# Fitting a nanobody to the helices of a YlbF family regulator

A helical surface that mixes hydrophobic side chains with charged ones poses a chemical problem: a binder must cover the greasy parts without leaving polar groups cut off from water and unpartnered. Here the surface belongs to a YlbF family regulator from Flavobacteriales, and the binder is a nanobody.

Target sequence: MDIDGFRAELETRLLIEKEYIIQELSSIDDDQERLELLGKFNEKYKELIKRLANENGIELNAPYQNKSNPSNSENLSYEQIILGKTMSIYEKLVEELYEEIAMIRKHKH

Starting nanobody: QVQLVETGGGLVQPGGSLRLSCTASGFTIRNSFMHWVRQAPGKGLEWLSSIVPKIDLKSYADSVKGRFTISRDNAKNTLYLQMNSLQPDDTAVYFCARTSPYFIGSPPDYWGQGTQVTVSS

All structures and outcomes come from computation, and none from experiment. Residues are numbered sequentially along each chain, without an antibody numbering scheme. Each candidate is made from and compared with the reference, the best design so far.

## Y102H

What happens when histidine replaces tyrosine 102 in CDR3?

The candidate is a poorer predicted binder. Y102 lies against target E91, V94 and E95, hydrogen-bonds to E95, and makes backbone hydrogen bonds with target N42 and Y90. The smaller ring may cover this patch less well, but the candidate cannot be placed reliably.

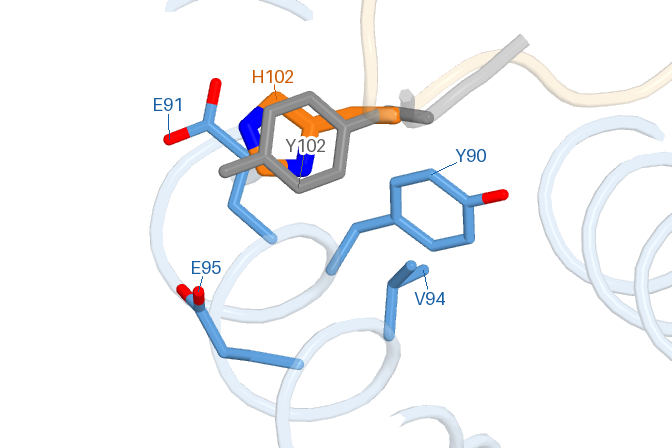
Y102H beside target Y90, E91, V94 and E95, with the old side chain gray, the new one orange and target residues blue. Each close-up shows one of several predicted models, with close polar atoms joined by dashes; the description keeps to bonds found in a majority of the models.

## P101V/F103H

How does CDR3 fare with valine at 101 and histidine at 103?

This pair makes a poorer predicted binder. In the reference, P101 has a backbone hydrogen bond with target Y98, and F103 rests against target N42, M87 and Y90. No dependable arrangement emerges for the candidate; a looser loop or a more polar ring could each be responsible.

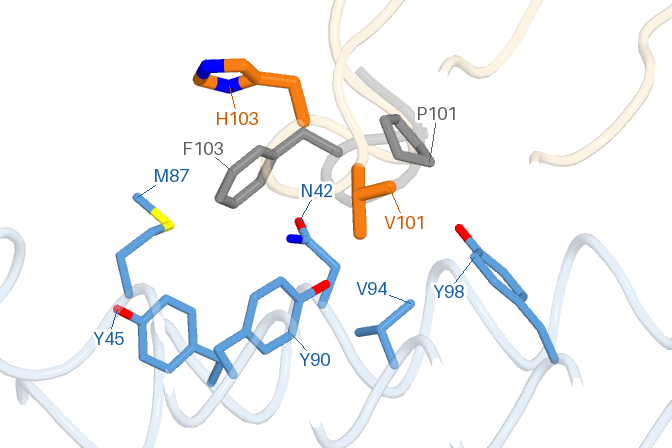
P101V/F103H with target M87, Y90, V94 and Y98.

## Y102L

Can leucine stand in for the tyrosine at 102?

Y102L is a poorer predicted binder. Leucine is hydrophobic but has neither a flat ring nor a hydroxyl to offer target E91, V94 and E95. That may explain the loss, although the new contacts are uncertain.

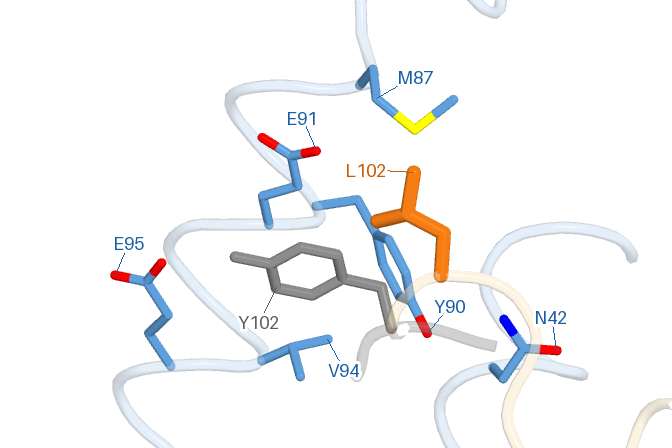
Y102L with target Y90, E91, V94 and E95.

## G105F

What does a phenyl ring do in place of glycine 105 in CDR3?

It gives a far better predicted binder, and G105F enters the reference. Glycine has no lasting contact, whereas F105 lies against target E36 and G39. Binder F103 also gains contact with target K46. A glycine leaves an open spot on a helix, so target G39 plausibly lets the ring settle close.

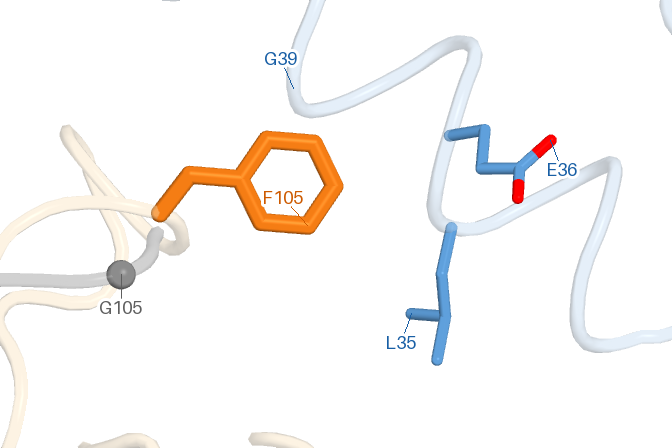
G105F with target L35, E36 and G39.

## Y102N

Does a small amide suit position 102?

With Y102N, the nanobody is a far poorer predicted binder, and its placement is unresolved. Asparagine can form hydrogen bonds, but is probably too short and polar to cover target V94 and reach E95 as tyrosine does.

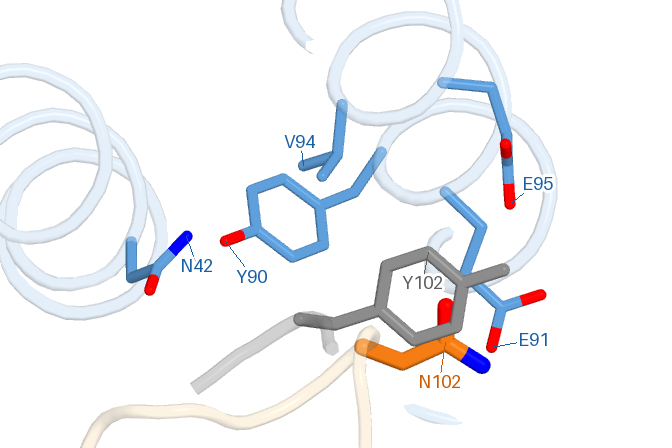
Y102N laid onto the earlier design's pose, with target E91, V94 and E95.

## D56E/I104Y

What follows from a longer acid at 56 in CDR2 and a tyrosine at 104 in CDR3?

The result is a far poorer predicted binder. D56 only grazes target R105, while I104 fits against target L38 and G39 and has a backbone hydrogen bond with N42. Crowding at 104 is plausible, but there is no trustworthy model of the complex, and neither mutation is tested alone.

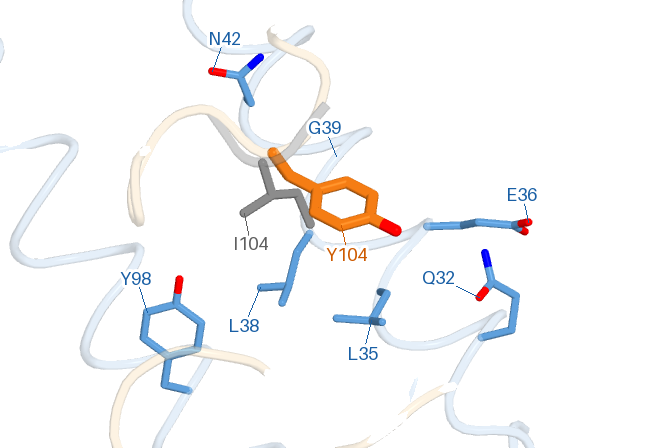
I104Y with target L35, L38, G39 and N42.

## S106E

How does a negative charge at 106 in CDR3 affect the design?

Predicted binding is about the same, so S106E is not kept. Serine just brushes target K46. Glutamate forms a salt bridge with that lysine but also approaches target E43, and the attraction and repulsion may cancel.

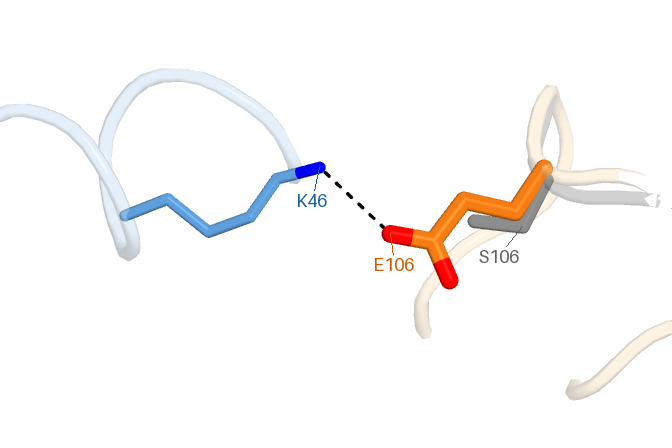
S106E with target K46.

## R30I

Does it matter if arginine 30 in CDR1 becomes isoleucine?

The candidate is a comparable predicted binder, and the reference stays. Neither residue keeps up contact with the target, which probably explains why removing the charge matters so little.

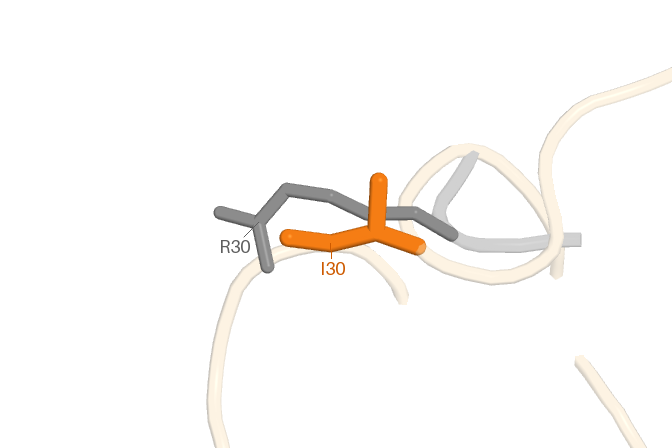
R30I, with no target residue near enough to draw.

## I104W/F105T

What if CDR3 carries tryptophan at 104 and threonine at 105?

This is a far poorer predicted binder. W104 still meets target L38 and G39, but rests against N42 without the backbone hydrogen bond. T105 gives up target E36 and G39 and merely skims E43. Packing also disappears between binder P101 and target Y98, and between binder F103 and target K46, suggesting that the pair unsettles the loop.

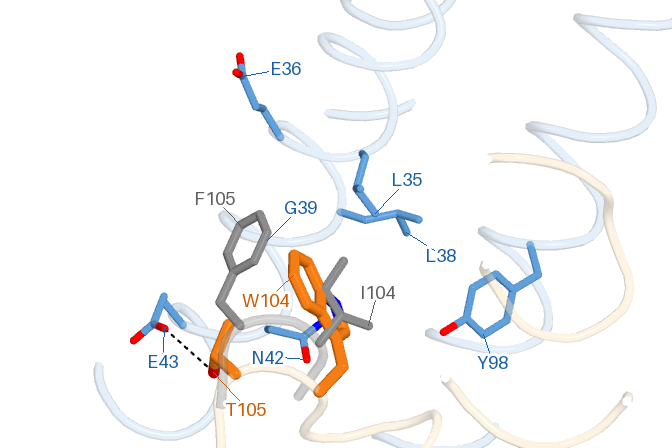
I104W/F105T with target E36, L38, G39, N42 and E43.

## V52A

What comes of trimming valine 52 in CDR2 to alanine?

Predicted binding is essentially unchanged, and valine stays. V52 touches target L35 and Y98, while alanine scarcely reaches L35. These contacts seem to contribute little.

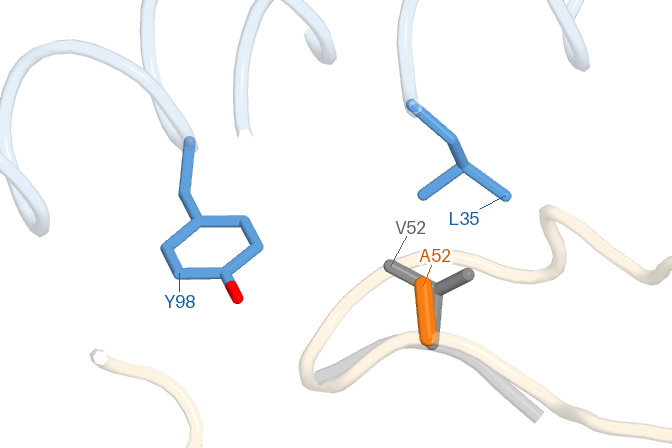
V52A with target L35 and Y98.

## F103N

Can asparagine take over from phenylalanine 103?

F103N makes a far poorer predicted binder. The reference ring sits among target Y45, K46, M87 and Y90, whose rings, sulfur and carbon chains suit a large nonpolar partner. A small amide presumably cannot fill that role, though the candidate has no reliable placement.

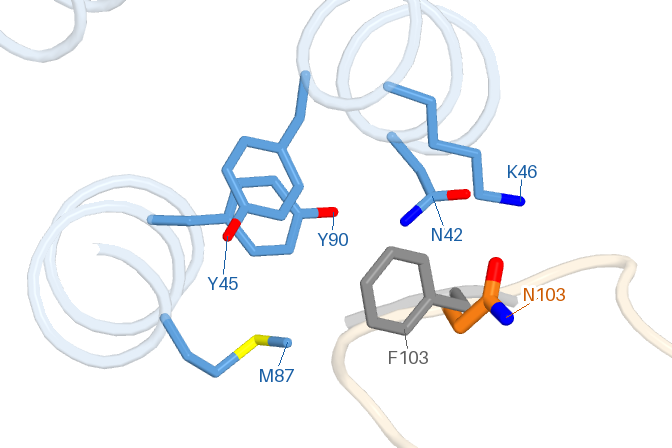
F103N with target Y45, K46, M87 and Y90.

## P101F

How does the loop respond to phenylalanine in place of proline 101?

The candidate is a far poorer predicted binder. P101 nestles against target Y98 and shares a backbone hydrogen bond with it. The new contacts cannot be established, but proline's constrained backbone may shape CDR3, or the larger ring may not fit.

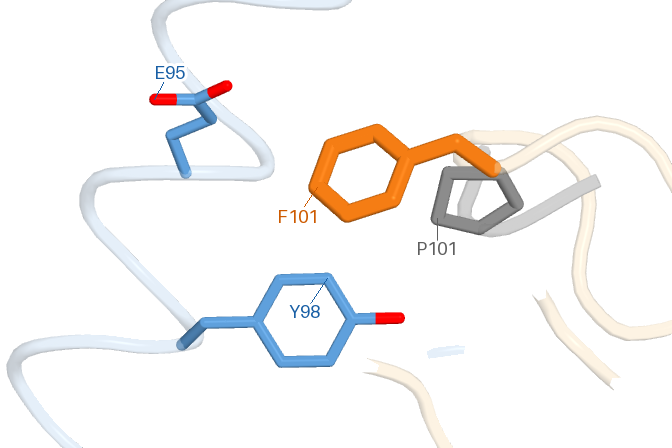
P101F with target E95 and Y98.

## F33L/I55W

What is the effect of leucine at 33 in CDR1 together with tryptophan at 55 in CDR2?

They yield a better predicted binder, and both are carried forward. Position 33 loses contact with target L35, while position 55 trades target A102 for Y98, I101 and R105. The broad indole suits aromatic, aliphatic and arginine neighbours and may outweigh the loss, but the two contributions cannot be separated.

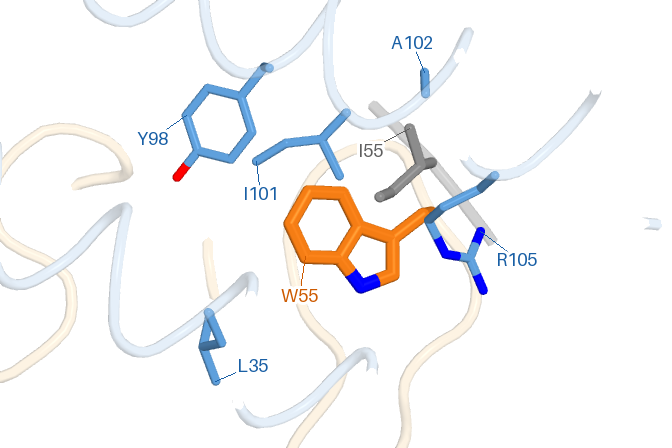
I55W with target Y98, I101, A102 and R105.

## Y102L with F33L/I55W/G105F

How does leucine at 102 fare in the present reference?

Here it gives a far poorer predicted binder. L102 keeps the backbone hydrogen bonds with target N42 and Y90 and lies against M87, Y90, E91 and V94. Both the packing and the hydrogen bond with target E95 vanish, suggesting that hydrophobic contact alone cannot replace tyrosine.

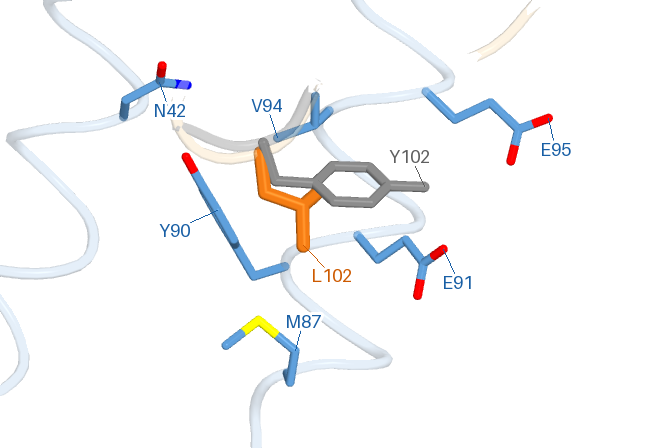
Y102L with target M87, Y90, E91, V94 and E95.

## F103L

What happens when position 103 stays hydrophobic but becomes leucine?

A far poorer predicted binder results. Leucine loses the ring's contacts with target Y45, K46, M87 and Y90, and only grazes N42. Taken with F103N, this suggests that the position needs size and aromatic shape as well as hydrophobicity.

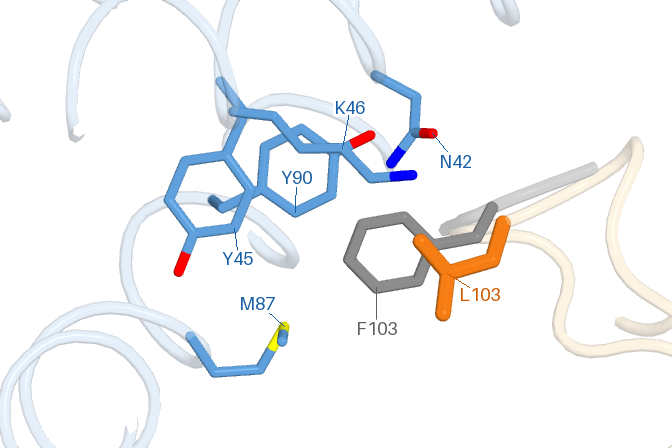
F103L with target N42, Y45, K46, M87 and Y90.

## P53M

What does CDR2 do with methionine in place of proline 53?

P53M is a better predicted binder and becomes the reference. Proline touches target Y98, yet methionine has no stable contact, so its own interactions do not explain the gain.

Its neighbours shift instead. Binder L57 gains target Y98 and I101, and binder W55 exchanges target I101 for E95. Binder V52 leaves target L35, and binder K54 loses its salt bridge with target E95. Removing proline may let the loop settle differently.

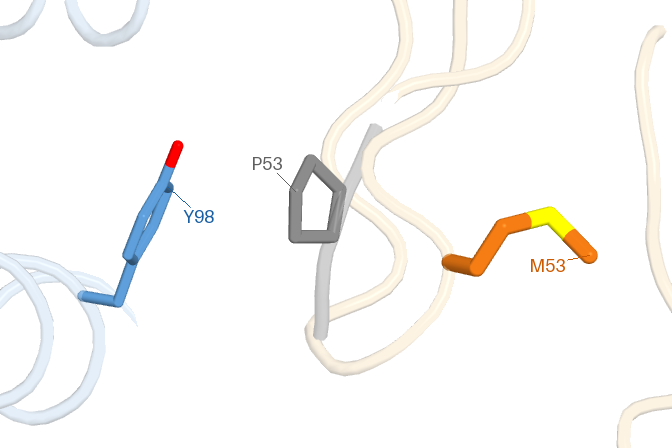
P53M with target Y98.

## L57Y

Is tyrosine a match for position 57 in CDR2?

The mutation produces a poorer predicted binder. Leucine spans target L35, Y98, I101 and R105. Tyrosine instead lies against target D31 and Q32 and hydrogen-bonds to Q32, while binder V52 regains target L35. These gains apparently do not repay the lost packing.

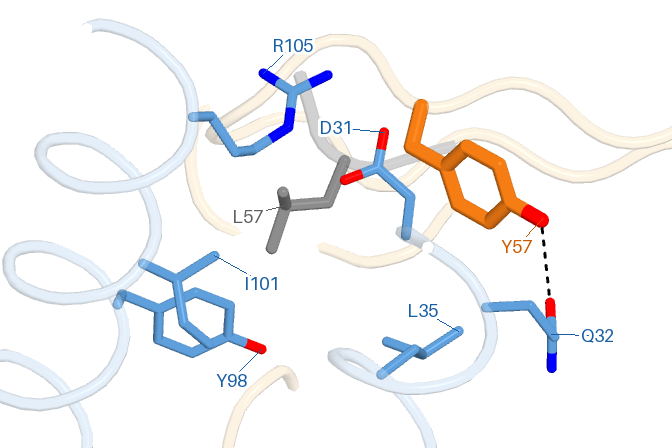
L57Y with target D31, Q32, L35, Y98, I101 and R105.

## Y102F/I104F

What do phenylalanines at both 102 and 104 bring?

The pair makes a far poorer predicted binder. Both rings keep their predecessors' packing partners, but the hydrogen bond to target E95 goes, as do the backbone hydrogen bonds with target N42. Binder F103 loses target K46, while binder L57 gains target D31. The missing hydrogen bonds are a likely cause, though neither mutation is isolated.

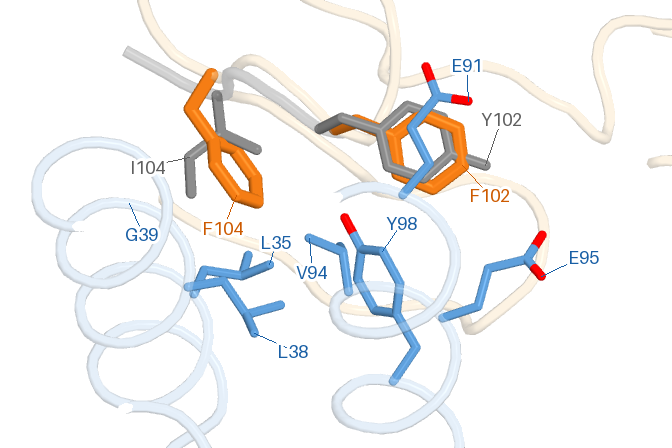
Y102F/I104F with target L35, L38, G39, E91, V94 and E95.

## F33L/P53M/I55W/G105F

The best design carries these four mutations. It is a far better predicted binder than the starting nanobody, and its interface is modelled with confidence.

Final sequence: QVQLVETGGGLVQPGGSLRLSCTASGFTIRNSLMHWVRQAPGKGLEWLSSIVMKWDLKSYADSVKGRFTISRDNAKNTLYLQMNSLQPDDTAVYFCARTSPYFIFSPPDYWGQGTQVTVSS

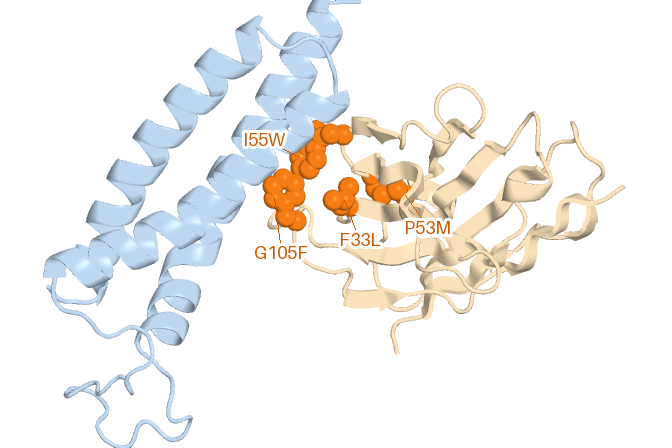
The whole final complex, with the target pale blue, the binder pale orange and side chains that differ from the start as orange spheres.

What does this target want from a binder?

The predictions favor an interface carried by CDR3 positions 101 to 105. Proline at 101 meets target Y98, tyrosine at 102 covers target V94 and hydrogen-bonds to E95, and phenylalanine at 103 sits among target Y45, K46, M87 and Y90. Isoleucine at 104 accommodates the backbone hydrogen bond with target N42, and phenylalanine at 105 covers target G39.

In CDR2, they favor leucine at 57 between target L35 and Y98, methionine over proline at 53, and tryptophan at 55, at least alongside F33L. They disfavor smaller side chains at 102 or 103, phenylalanine at 101 and tyrosine at 57. Aromatics at 104 also look unpromising, though they are tested only in pairs, and a salt bridge added beside a like charge brings no predicted gain.